User: The target is dynein light chain Tctex-type 1 from Osteoglossocephalai, and the site is a largely helical patch of its surface. The binder is an antibody Fv.

Target sequence: MEEFNSGDEVGFSPDDASNAVKECIEGVIGGVDYSQNKVNQWTASIVEHSLTQLVKQGKAFKYIVNCAIMQKSGAGLHTANSCYWDTTTDGSCTVRWENRTMYCVVSVFAVAL

Starting design: VH: QVQLQESGPGLVKPSETLSLTCTVSGFSISDYFLHWVRQAPGKGLEWLGVIRYGKFDDYNTPFTSRLTISVDTSKNQFSLKLSSVTAADTAVYYCARSRAGEEPHWGQGTLVTVSS VL: EIVLTQSPDFQSVTPKEKVTITCRASQSVIDFLHWYQQKPDQSPKLLIKHASELASGIPSRFSGSGSGTDFTLTINSLEAEDAATYYCQQLIGIQWTFGQGTKLEIK

How does the Fv sit on this site?

Advisor: All structures here are computed, and every verdict on binding is a prediction drawn from scoring a modeled interface, with nothing measured. Binder residues are marked VH or VL and numbered sequentially along each chain.

VH F33, F56, D58 and A100 cover target Q41, A44, E48 and L51. VL I30 and F32 lie against target E23, C24, H49, T52 and Q53, while VL D31, H50 and E53 gather around target K56. The backbone of CDR-L3 hydrogen-bonds to target S45 and H49. This design is the initial baseline, and any variant that outranks the baseline replaces it.

User: What does VH A100R do?

Advisor: Predicted affinity is far lower. In the baseline, this CDR-H3 alanine rests against target E48 and L51, and its backbone hydrogen-bonds to E48. The arginine variant has no reliable pose. A positive charge near a glutamate looks attractive, but the long side chain may not fit here. The alanine stays.

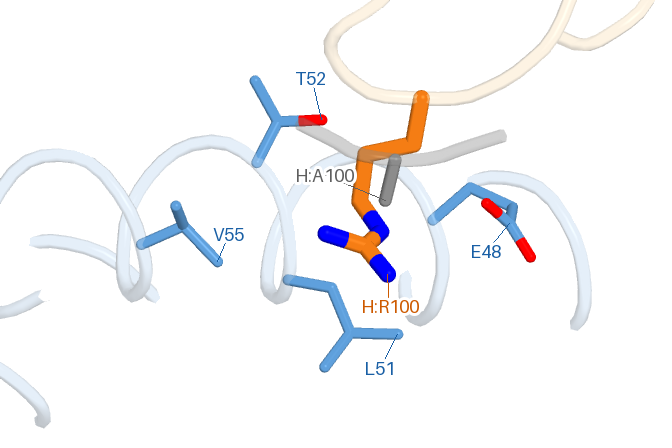
VH A100R beside target E48, L51, T52 and V55, with the old side chain gray, the new one orange and the target residues blue. Each close-up shows one of several predicted models, with close polar atoms joined by dashes; the text goes by what most predictions agree on, which may be fewer bonds.

User: And VH A100S/VL I94L?

Advisor: This variant is far inferior by the score. It alters both the alanine at target E48 and the CDR-L3 isoleucine that touches target A44 and S45 and bonds to S45 through its backbone. The new complex cannot be placed with confidence. Added polarity or shifted branching could disturb a close fit, but the two effects cannot be separated, and neither mutation is kept.

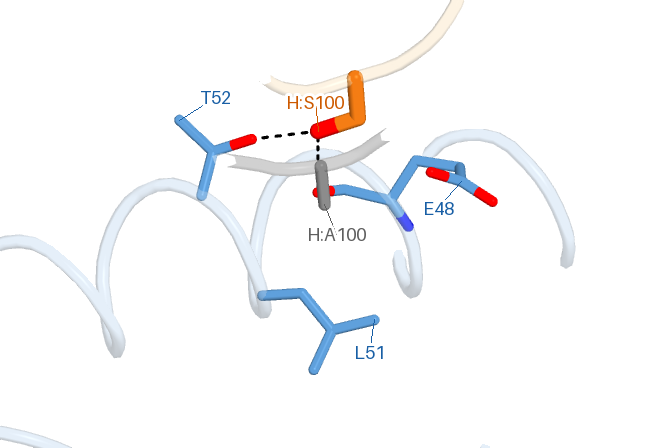
VH A100S with target E48, L51 and T52.

User: How does VL H50Y/I92P fare?

Advisor: It is inferior by the score, so the baseline holds. VL H50 in CDR-L2 lies against target T52 and K56. VL I92 contacts target G27 and H49, with a backbone hydrogen bond to H49. The variant's pose is too uncertain to read. Proline restricts the backbone and lacks an amide hydrogen, which might upset CDR-L3, though the larger tyrosine may also contribute.

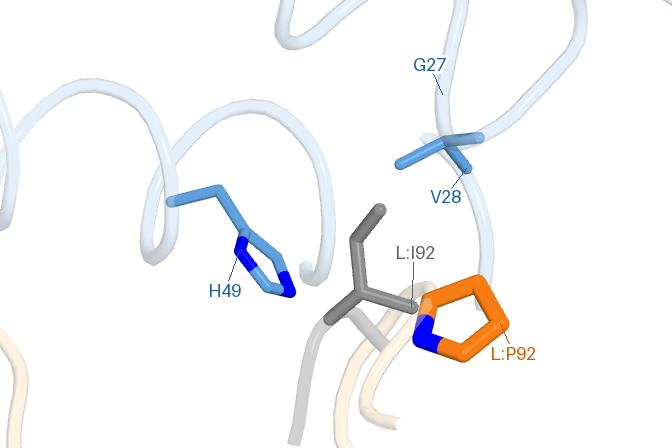
VL I92P with target G27, V28 and H49.

User: What about VL H50Q?

Advisor: Predicted affinity is about the same. Glutamine keeps the contact with target T52 and gives up the one with K56, which suggests that the histidine ring is not essential. With nothing gained, the baseline retains VL H50.

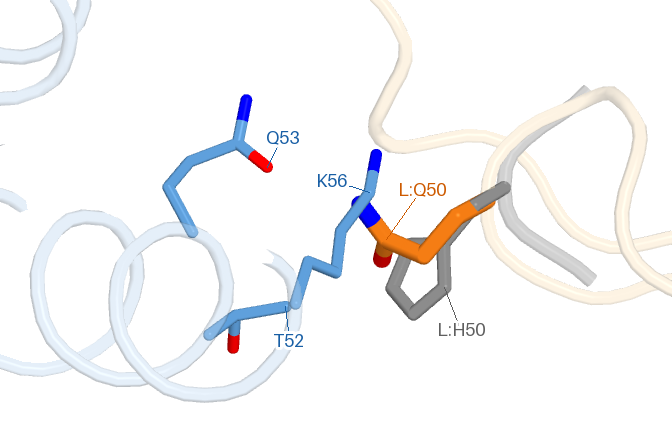
VL H50Q near target T52, Q53 and K56.

User: What happens with VH G101H/VL E53D?

Advisor: The pair has much lower predicted affinity and is dropped. VH G101 in CDR-H3 only grazes target T52, while VL E53 in CDR-L2 forms a salt bridge with target K56. No dependable pose emerges for the variant. A polar ring may suit the surface near T52 poorly, or the shorter aspartate may fall short of the lysine, but both ideas are conjecture.

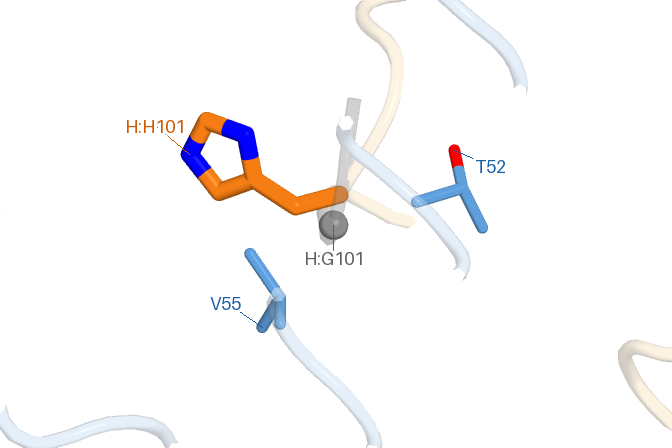
VH G101H with target T52 and V55.

User: And VH R99H/VL D31S?

Advisor: By the score, it is roughly level with the baseline, which stays. VH residue 99 hardly reaches target E48 as either arginine or histidine. In CDR-L1, serine preserves the hydrogen bond that VL D31 makes to target Q53 but loses the salt bridge to K56. VL E53 now settles against that lysine, perhaps offsetting the loss.

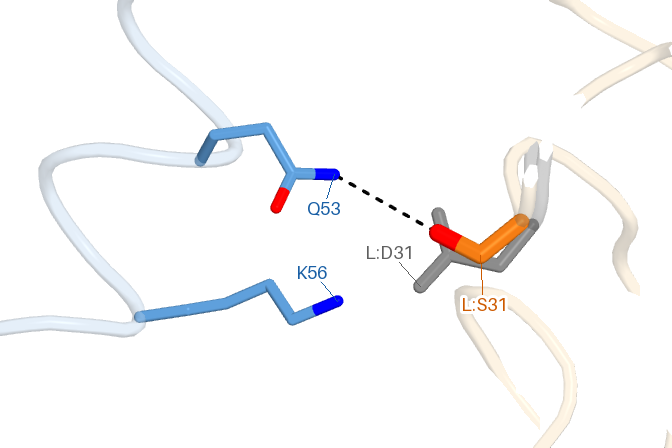
VL D31S beside target Q53 and K56.

User: How does VL I30F/I92T compare?

Advisor: There is little change in predicted affinity, and the pair is not carried forward. Phenylalanine at VL 30 keeps the contact with target E23 and also reaches G27. Threonine at VL 92 retains the backbone bond to target H49 but no longer presses against G27 or H49. Elsewhere, VH R52 gains a salt bridge with target E48, and VL F32 loses touch with target C24. The gains and losses plausibly cancel.

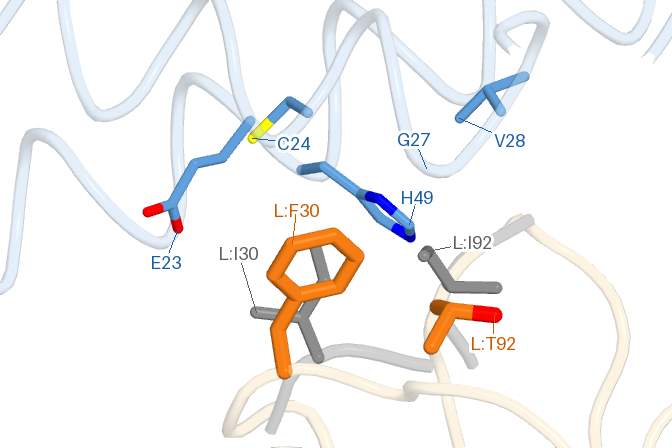
VL I30F/I92T with target E23, C24, G27, V28 and H49.

User: What does VL G93K do?

Advisor: Predicted affinity is far higher, and this variant becomes the baseline. The glycine's backbone bond to target H49 gives way to hydrogen bonds from the lysine to the backbone of target G27 and V28. A long side chain ending in an amino group is well suited to reaching carbonyl oxygens, so it probably gives CDR-L3 a new anchor.

Other contacts shift too. VH F56 adds target N40 and Q41, and VL I94 trades its packing against target A44 and S45 for Q41.

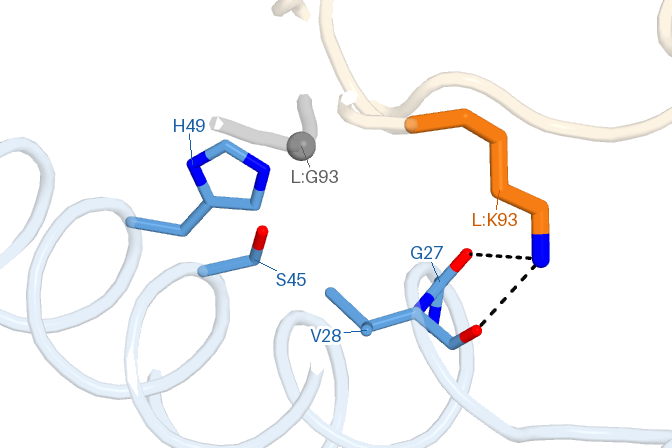
VL G93K among target G27, V28, S45 and H49.

User: What about VL E53T/I92V?

Advisor: It is inferior to the new baseline by the score and is set aside. VL E53 only brushes target K56 in this baseline, and threonine makes no consistent target contact. Valine at VL 92 keeps the contact with target G27 and the backbone bond to H49, but stops packing against H49. Both side chains get shorter, so lost reach is a possible cause, though neither mutation is isolated.

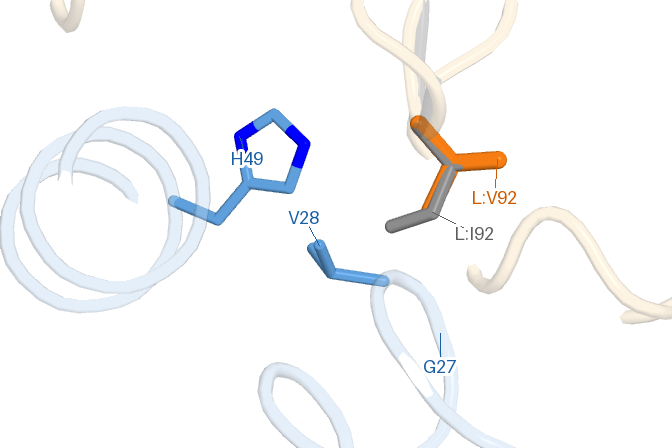
VL I92V with target G27, V28 and H49.

User: And VH F56R?

Advisor: This mutation leaves predicted affinity much lower. The CDR-H2 phenylalanine spreads across target N40, Q41 and A44. Arginine instead contacts and hydrogen-bonds to target N37, with a backbone hydrogen bond to Q41. VH K55 picks up target N40, but VH D58 loses its hydrogen bond to target Q41, and VL I92 its packing against target H49. The new polar contacts apparently cannot replace a ring lying on the helix, and VH F56 stays.

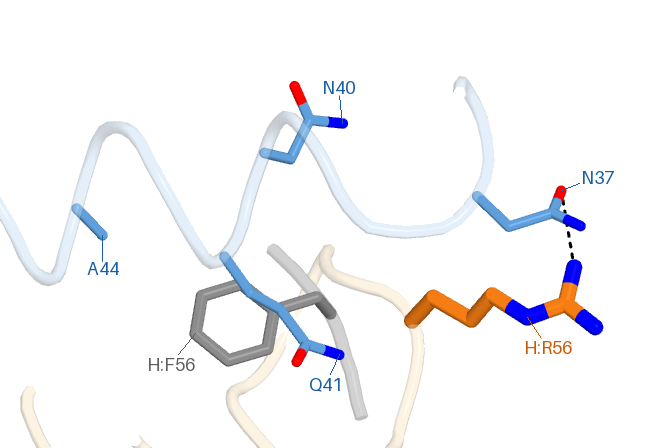
VH F56R with target N37, N40, Q41 and A44.

User: How does VL I30L fare?

Advisor: Leucine is inferior by the score, so isoleucine remains. Both side chains rest against target E23, and the contacts do not explain the difference.

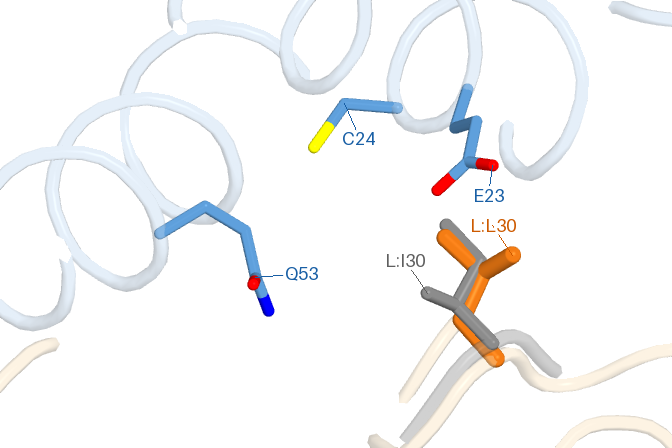
VL I30L near target E23, C24 and Q53.

User: What happens with VL I92L?

Advisor: This variant is superior by the score and becomes the baseline, with VL G93K retained. Leucine keeps the contact with target G27 and the backbone bond to H49 while giving up packing against H49. Meanwhile, VH F33 gains a contact with target A44. Moving the branch point away from the backbone may let the Fv seat more comfortably. Valine and threonine shed the same H49 packing, so that contact alone does not seem to decide the outcome.

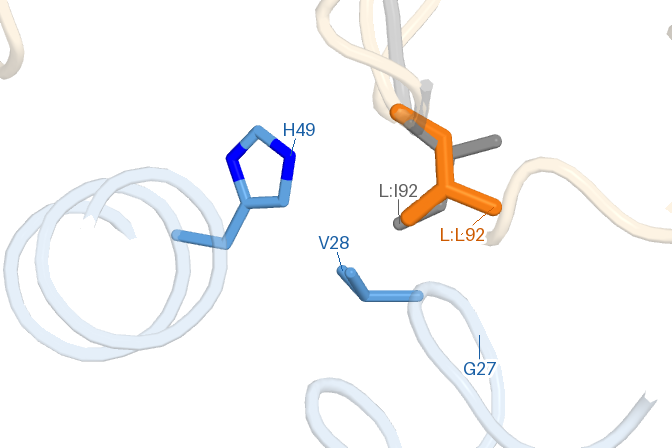
VL I92L with target G27, V28 and H49.

User: What about VL F32H?

Advisor: Predicted affinity is far lower, and the mutation is not kept. The CDR-L1 phenylalanine sits centrally, against target C24, H49, T52 and Q53. With histidine, the model finds no trustworthy arrangement of the complex. The likely reading is that this spot needs a hydrophobic ring and that a smaller, more polar one is a poor substitute.

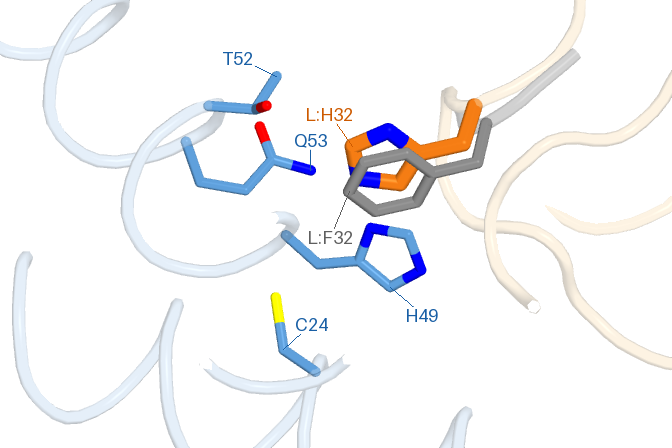
VL F32H laid onto the earlier design's pose, with target C24, H49, T52 and Q53.

User: And VH G101L/VL E53W?

Advisor: Together they give higher predicted affinity, and both enter the baseline. Where glycine scarcely meets target T52, leucine lies against T52 and V55. Where glutamate only skims target K56, tryptophan packs against it. Leucine suits the methyl groups of threonine and valine, and an indole can lie along a lysine's hydrocarbon stem. Added nonpolar contact could explain the contrast with histidine and aspartate at these positions, although the baselines differ and neither mutation can be credited alone.

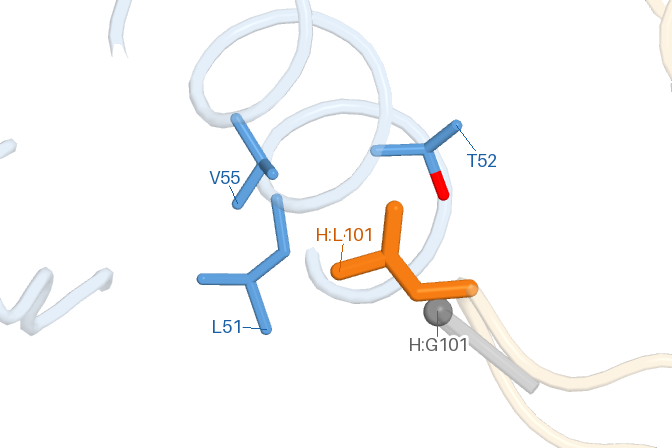
VH G101L with target L51, T52 and V55.

User: How does VL I94V compare?

Advisor: The two are about equal by the score, so isoleucine stays. In this baseline, VL I94 makes only glancing contact with target Q41 and S45. Valine sits more firmly against Q41, but VH F56 loses its contact with target A44, which looks like an even trade.

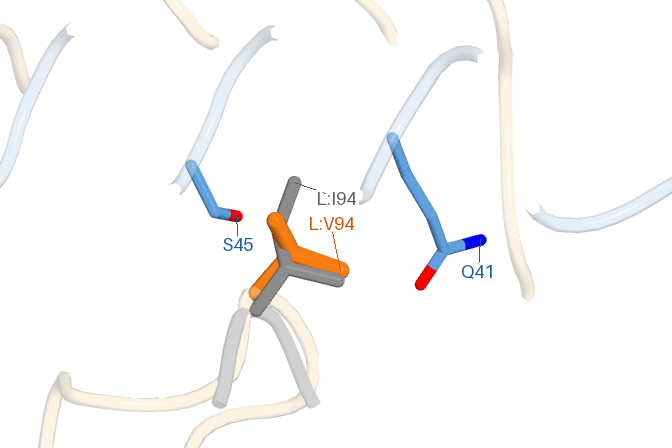
VL I94V beside target Q41 and S45.

User: Which design ranks highest overall?

Advisor: It is the one carrying VH G101L and VL E53W/I92L/G93K. Its predicted affinity is far higher than that of the starting design, and its interface is modeled with confidence.

Final design: VH: QVQLQESGPGLVKPSETLSLTCTVSGFSISDYFLHWVRQAPGKGLEWLGVIRYGKFDDYNTPFTSRLTISVDTSKNQFSLKLSSVTAADTAVYYCARSRALEEPHWGQGTLVTVSS VL: EIVLTQSPDFQSVTPKEKVTITCRASQSVIDFLHWYQQKPDQSPKLLIKHASWLASGIPSRFSGSGSGTDFTLTINSLEAEDAATYYCQQLLKIQWTFGQGTKLEIK

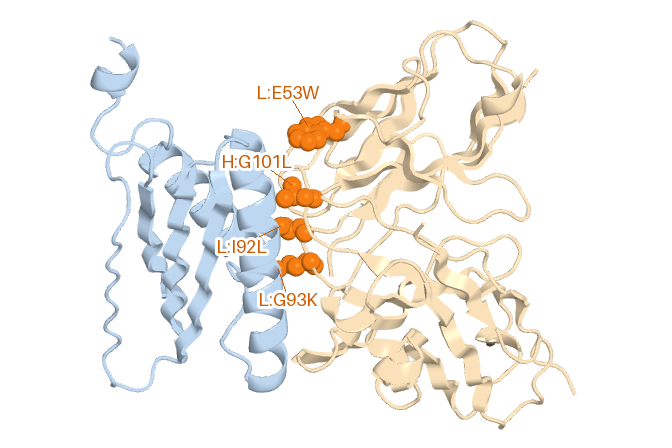
The whole final complex, with the target pale blue, the binder pale orange and the side chains that differ from the start as orange spheres.

User: What does this target want from a binder?

Advisor: The predictions favor aromatic rings against the helices: VL F32 on target H49, T52 and Q53, VH F56 on target N40, Q41 and A44, and VH F33 on target A44 and E48. Polar anchors accompany them. Lysine at VL 93 reaches the backbone of target G27 and V28, the backbone of VL 91 and 92 bonds to target H49, and VH D58 engages target K38 and Q41. VH F33 and D58 are never varied, so their roles rest on contacts alone.

The predictions also favor a small alanine at VH 100, isoleucine over leucine at VL 30, and the reverse at VL 92. Leucine at VH 101 and tryptophan at VL 53 are favored as a pair, covering target T52, V55 and K56. There is some latitude for glutamine at VL 50 and valine at VL 94.

They argue against arginine at VH 56 or VH 100 and histidine at VL 32. Proline at VL 92, serine at VH 100 and histidine at VH 101 are also suspect, though each appears only alongside another mutation.